Substitutions in a minibinder against a flavodoxin domain-containing protein

The surface covered by this binder was mostly helical, a mix of nonpolar and charged side chains bordered by loops. It belonged to a flavodoxin domain-containing protein from Oscillospiraceae, which the 82-residue minibinder met with its first two helices. All structures and binding outcomes here were computed, and none was measured.

Target sequence: MKAEAIVYTSCTGNTRRYAYMLGKAANLPVLDLKEANLAPNTPVIYLGWLMAGGVKGLKQARKRFDVRAVCAVGMAVPSKEGKEKMARDNGLDDGVRLFYLRGGYAPKQLPWLYRTMMAVKTKSVLRQPVKTEADRMLRDAFVNGGSWVTEEQLAPVLAWLED

Starting binder sequence: MSEELRENIMRLIKTFLRDYIKDPTFENYLELKEFVRFLRRRLRRRGVKDEEIKELFDEAEAYVKRNAGEEVARNYREYIRQ

A model of the two together, with the target as the first chain:
């Protein structure tokens, strides 16, 4: 198995939302980096927000876990060159997979339209039965903030997991 | 309405439509139906005329017909678009 857990650090909630969406889809446990009680060198997917080219919390995660993939959550889609620089700047030249997830992006003039989409997605999450802790955390991630998070952006991560 | 707004609306409608066409679960149906309902209400509140709203949903119906056939397009028209 390429990863046994999902570990994240979140400030604005978008990273947390992606982490719980991915965990549900991949059937993997999801833990906040601050509270992750995993064996040293556990293979993980790490999610953190992108700030000034760096992925928040990544260095700390790599000291504790075997980070197999990184999901950088940011506001803008990087160019191919920008993705390559991001990988180098975060020390990912050693074959750790880097994925980019757009969080919180909306066209400047159209925030109401994207809020409409997110209202629908939040209602959808609220309709799902809460059978497990993972279900509860997914619900909580959607209730506790506005976001422009999409499931489509996780498809490459899920495909990587199944290779 | 502006062309930018129209383009973004159609992009989002097509996201919901593709999910429903690919996998027509009750949940995907509900998401699409709810998005159409909320969008219509908010467009009216913002002063968009019913004729322009009809044109958007006509375009969405044409997309369904091209990508999923007449039967699915009829179901969209009868059960979702309303």
């Amino acid at each position: 198995m390429k990863a046994e857990a999902i570990v994240y650090t979140s400030c604005t909630g978008n990273t947390r939302r992606y982490a719980y969406m991915l965990g549900k889809a991949a059937n993997l446990p999801v833990l906040d980096l601050k509270e992750a009680n995993l064996a040293p060198n556990t293979p993980v997917i790490y999610l953190g927000w992108l700030m000034a080219g760096g992925v928040k919390g990544l260095k700390q995660a790599r000291k504790r876990f075997d980070v197999r993939a990184v999901c950088a959550v940011g506001m803008a889609v990087p160019s191919k060159e920008g993705k390559e620089k991001m990988a180098r700047d975060n020390g990912l030249d050693d074959g750790v997979r880097l994925f980019y997830l757009r969080g919180g992006y909306a066209p400047k003039q159209l925030p109401w339209l994207y809020r409409t989409m997110m209202a629908v997605k939040t209602k959808s999450v609220l309709r799902q039965p809460v059978k497990t802790e993972a279900d509860r955390m997914l619900r909580d991630a959607f209730v506790n903030g506005g976001s422009w998070v999409t499931e489509e952006q996780l498809a490459p991560v899920l495909a990587w997991l199944e290779d | 309405m502006s062309e930018e707004l129209r383009e973004n609306i159609m992009r989002l409608i097509k996201t919901f439509l593709r999910d429903y066409i690919k996998d027509p679960t009750f949940e995907n149906y509900l998401e699409l139906k709810e998005f159409v309902r909320f969008l219509r209400r908010r467009l009216r509140r913002r002063g968009v005329k019913d004729e322009e709203i009809k044109e958007l949903f006509d375009e969405a119906e044409a997309y369904v017909k091209r990508n999923a056939g007449e039967e699915v397009a009829r179901n969209y028209r009868e059960y979702i678009r309303q």

Each trial altered the working design, meaning the best binder so far, and was compared with it.

Trial 1 substituted F to Y at position 38 and R to Y at position 42, and the predicted binding verdict was strongly unfavorable. On binder helix 2, F38 had rested against target V120 and K123, and R42 against target W112 and T116. The variant could not be placed reliably, so its contacts offered no explanation.

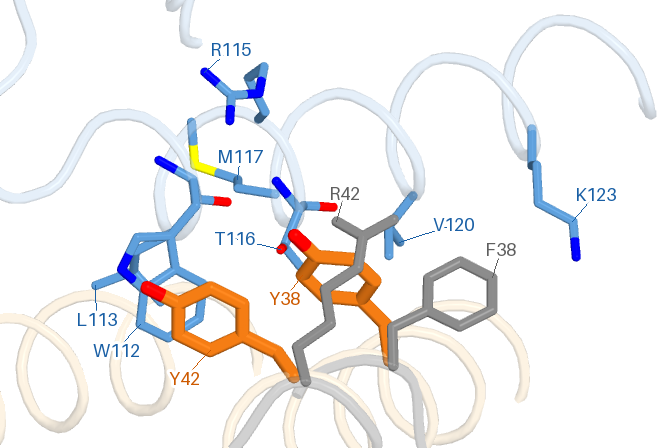
F to Y at position 38 and R to Y at position 42, overlaid on the earlier pose, with old side chains gray, new ones orange and target residues, including W112, T116 and V120, blue. Dashes in these pictures mark polar contacts in a single prediction; the text counts only contacts that most of the models share.

Carrying E to L at position 4 and E to Q at position 34, the binder in trial 2 was predicted to bind more weakly. Binder E4 had hydrogen-bonded to target Q109, while E34 had formed salt bridges with target K123 and R127. Losing those charge pairs was a plausible cost, but no dependable pose emerged and neither substitution was tested alone.

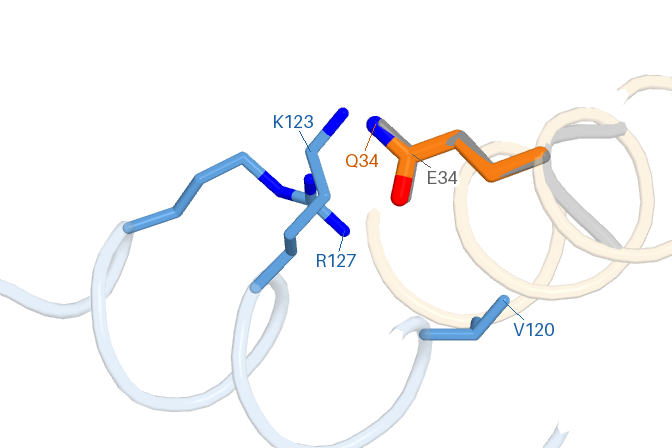
E to Q at position 34, overlaid on the earlier pose beside target V120, K123 and R127.

Following I to K at position 9 and R to G at position 42 in trial 3, modelled binding was severely impaired. Binder I9 had touched target L113. Lysine may have put a charge against that nonpolar residue, while glycine removed the side chain lying on target W112 and T116. The pose was too uncertain to check either idea.

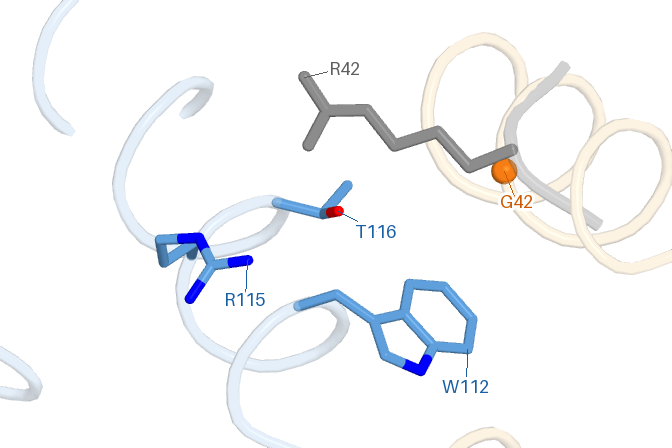
R to G at position 42, overlaid on the earlier pose beside target W112, R115 and T116.

For R to F at position 11, in trial 4, the computed verdict was strongly favorable. The arginine on binder helix 1 had no consistent partner, whereas phenylalanine lay against target loop residues M51 and G54. Binder N8 gained a hydrogen bond to target K56, and binder L12 and T15 reached target M51 and A52, although contacts with target L110 were lost. The ring probably anchored the helix on this loop by covering nonpolar surface. This variant became the working design.

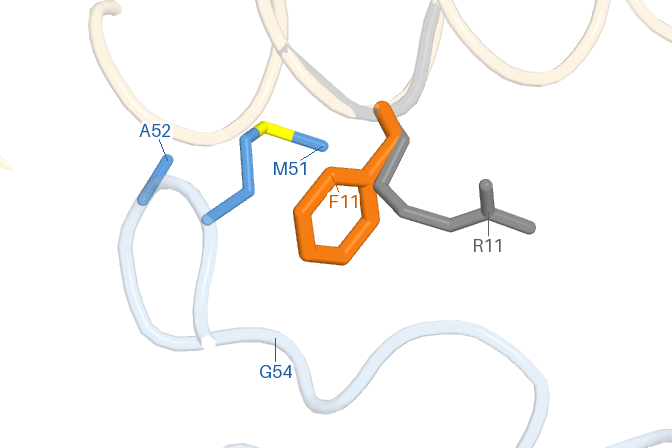
R to F at position 11 near target M51, A52 and G54, with the old binder overlaid on the new pose.

With F to Y at position 16 and R to I at position 42, the binder in trial 5 was expected to bind far more weakly. Binder F16 had nestled among target M117, V120 and K121, where a hydroxyl might be hard to bury. Isoleucine could not reproduce the hydrogen bond from binder R42 to target T116. Without a trustworthy pose, both explanations stayed tentative.

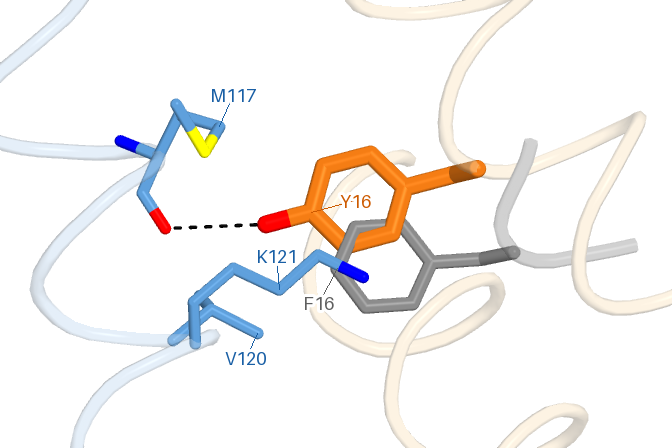
F to Y at position 16 near target M117, V120 and K121.

After R to N at position 42 in trial 6, predicted binding fell sharply. Asparagine still touched target W112 but lost both the packing and the hydrogen bond with target T116. Binder F11 also lost contact with target G54. This single substitution suggested that arginine's long reach and polar tip mattered, consistent with the earlier paired substitutions here.

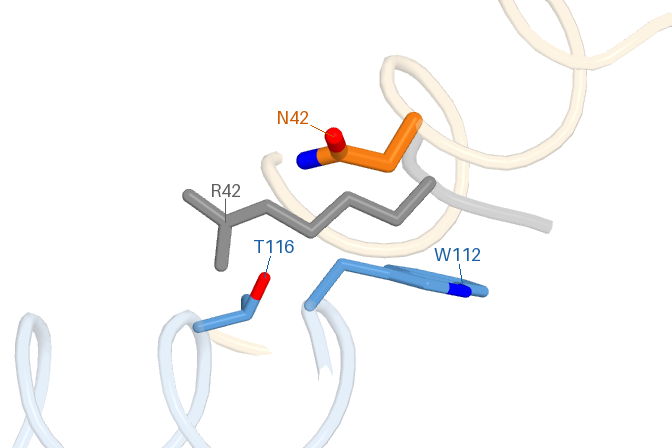
R to N at position 42 near target W112 and T116.

Trial 7 combined K to R at position 22 with F to L at position 38, and the predicted verdict was favorable. Binder K22 had lacked a lasting contact, but arginine formed a salt bridge with target D89. Leucine at 38 touched target T116 in place of V120 and K123. Either the charge pair or the altered packing could have helped, and both substitutions entered the working design.

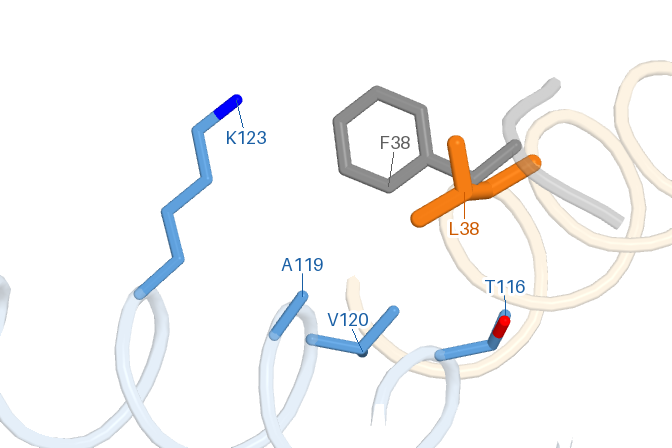
F to L at position 38 near target T116, A119, V120 and K123.

Carrying F to Y at position 35 and L to M at position 39, the binder in trial 8 formed a much weaker modelled interaction. Tyrosine kept the contacts with target T116, M117 and V120, and methionine reached target L113 and T116 as well as W112. Elsewhere, binder L5 left target W112, and binder D19 lost its salt bridge to target K85. A buried hydroxyl or crowding by methionine may have outweighed the added contacts.

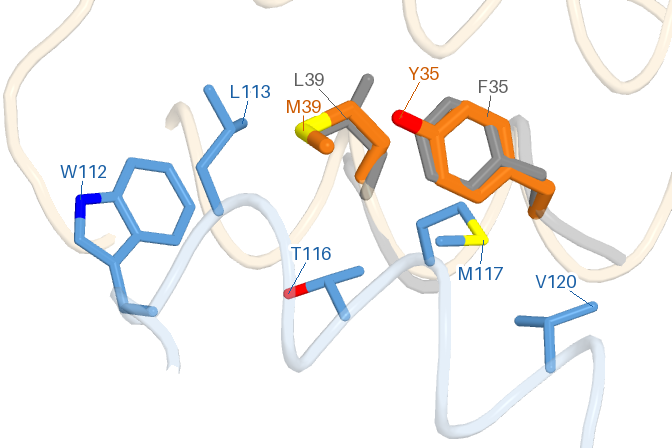
F to Y at position 35 and L to M at position 39 near target W112, L113, T116, M117 and V120.

Following T to G at position 15 in trial 9, predicted binding improved greatly. Threonine had pressed against target A52, which glycine only grazed, and binder F11 now reached target V55. Glycine usually destabilizes a helix, but here removing the side chain may have let the target loop settle closer. The substitution was carried forward.

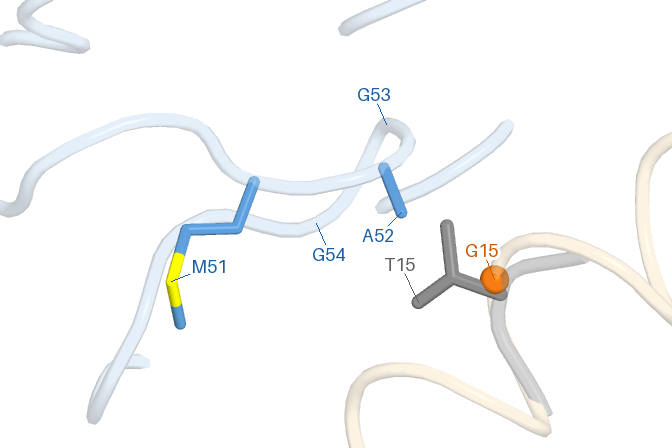
T to G at position 15 near target M51, A52, G53 and G54.

For F to L at position 35, in trial 10, the computed verdict was about neutral. Leucine kept target V120 but lost T116 and M117, while binder L39 picked up target T116. Neighboring side chains may have compensated for the smaller nonpolar residue. The working design kept phenylalanine.

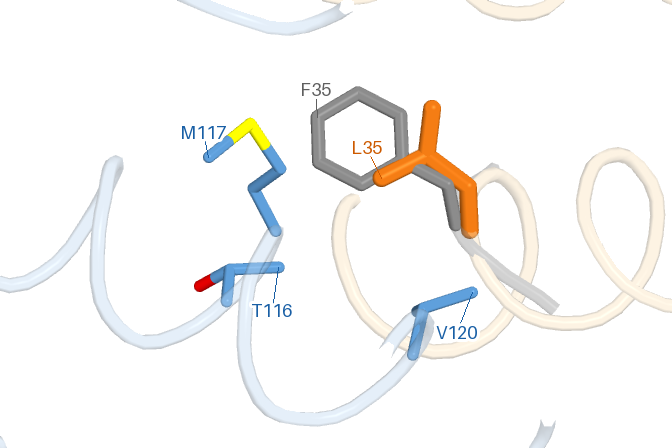
F to L at position 35 near target T116, M117 and V120.

With E to K at position 27, the binder in trial 11 roughly matched the working design in predicted binding. Glutamate's hydrogen bond to target S124 and salt bridge to target R127 gave way to a contact with target Q128. Those polar links perhaps added little, as often happens where water competes for them. The substitution was not kept.

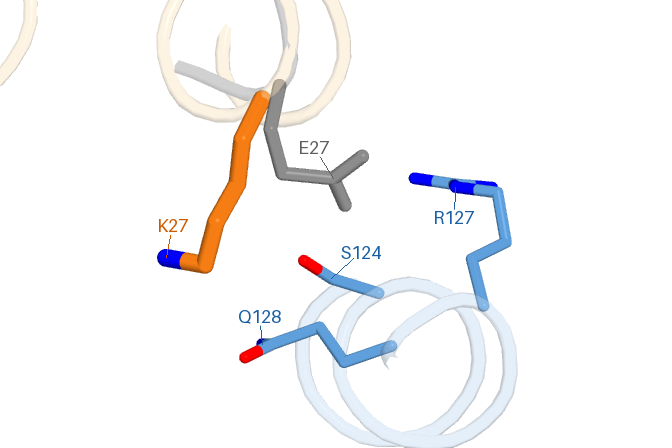
E to K at position 27 near target S124, R127 and Q128.

After L to M at position 38 and L to K at position 43 in trial 12, modelled binding was impaired. Binder residue 38 moved its contact from target T116 to A119, and lysine scarcely reached target W112, which L43 had covered. Reduced nonpolar contact with the tryptophan was a possible cause, though the two effects could not be separated.

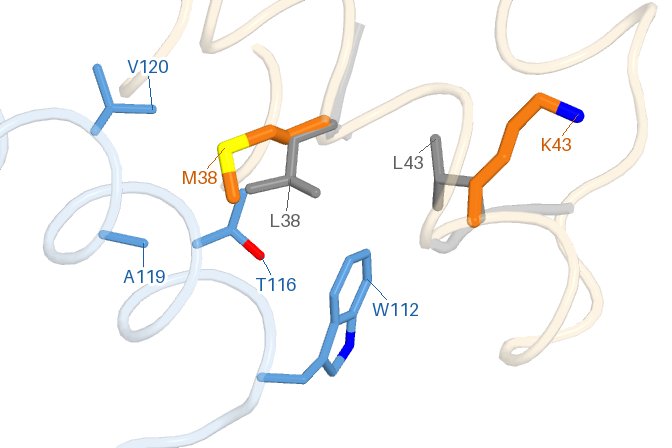
L to M at position 38 and L to K at position 43 near target W112, T116, A119 and V120.

Trial 13 substituted G to L at position 15, and the predicted verdict was strongly unfavorable. Leucine touched target A52 and G54, where glycine had made almost no contact, but binder F11 lost target V55 and binder D19 lost its salt bridge to target K85. Together with the threonine result, this suggested that bulk here held the loop away.

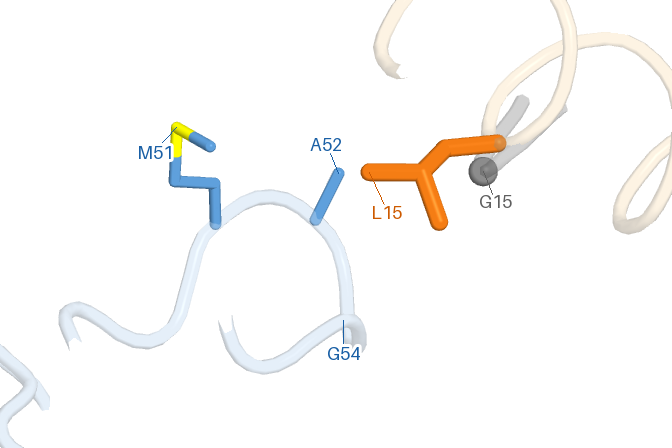
G to L at position 15 near target M51, A52 and G54.

Carrying L to R at position 39, the binder in trial 14 was predicted to bind far more weakly. Leucine had lain against target W112. No reliable pose was found for the variant, but a long, charged side chain probably suited that nonpolar contact poorly.

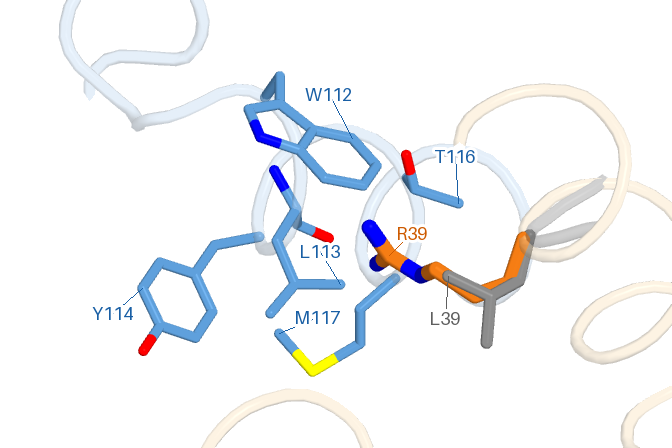
L to R at position 39, overlaid on the earlier pose beside target W112, L113 and T116.

Following E to Q at position 31 in trial 15, computed binding was essentially unchanged. Glutamine preserved the contacts with target V120 and S124 and replaced the salt bridge to target K121 with a hydrogen bond. A neutral polar group of similar shape apparently sufficed. The working design retained glutamate.

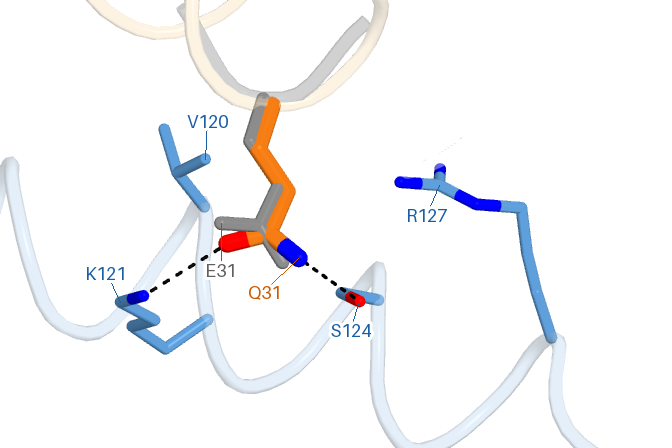
E to Q at position 31 near target V120, K121, S124 and R127.

For N to I at position 8, in trial 16, the predicted verdict was unfavorable. Asparagine had hydrogen-bonded to target K56 and Y114, whereas isoleucine simply leaned on target L113 and Y114. The new packing seemingly did not repay the lost bonds, and asparagine stayed.

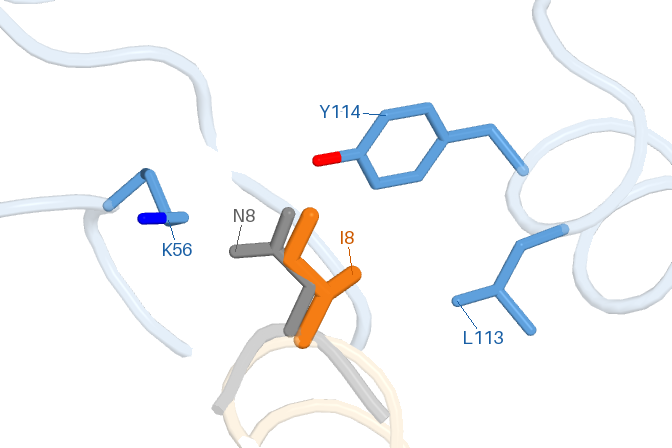
N to I at position 8 near target K56, L113 and Y114.

The best design overall came from trial 9 and was predicted to bind far better than the start. It carried R to F at position 11, T to G at position 15, K to R at position 22 and F to L at position 38.

Final binder sequence: MSEELRENIMFLIKGFLRDYIRDPTFENYLELKEFVRLLRRRLRRRGVKDEEIKELFDEAEAYVKRNAGEEVARNYREYIRQ

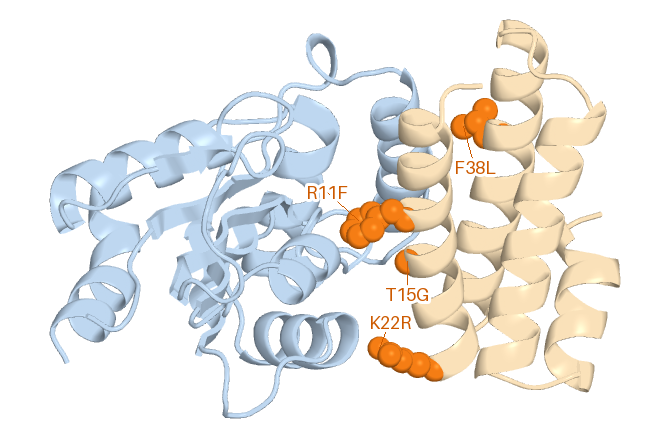
The final complex, with the target pale blue, the binder pale orange and side chains that differ from the start as orange spheres.

On binder helix 1, the predictions favored phenylalanine at 11 and glycine at 15 against the target loop from M51 to K56, with a hydrogen-bonding residue at 8. Along the target helix from W112 to V120, they favored arginine at binder position 42 and keeping the nonpolar face formed by positions 9, 12, 16, 35, 39 and 43, although of that face only 35 and 39 were tested singly. Arginine at 22 and leucine at 38 were favored as a pair, while binder positions 27 and 31 tolerated the polar alternatives tried and 35 tolerated leucine. The clearest things to avoid, by these predictions, were bulk at 15, a positive charge at 39, a shorter side chain at 42 and trading hydrogen bonds for nonpolar contact at 8.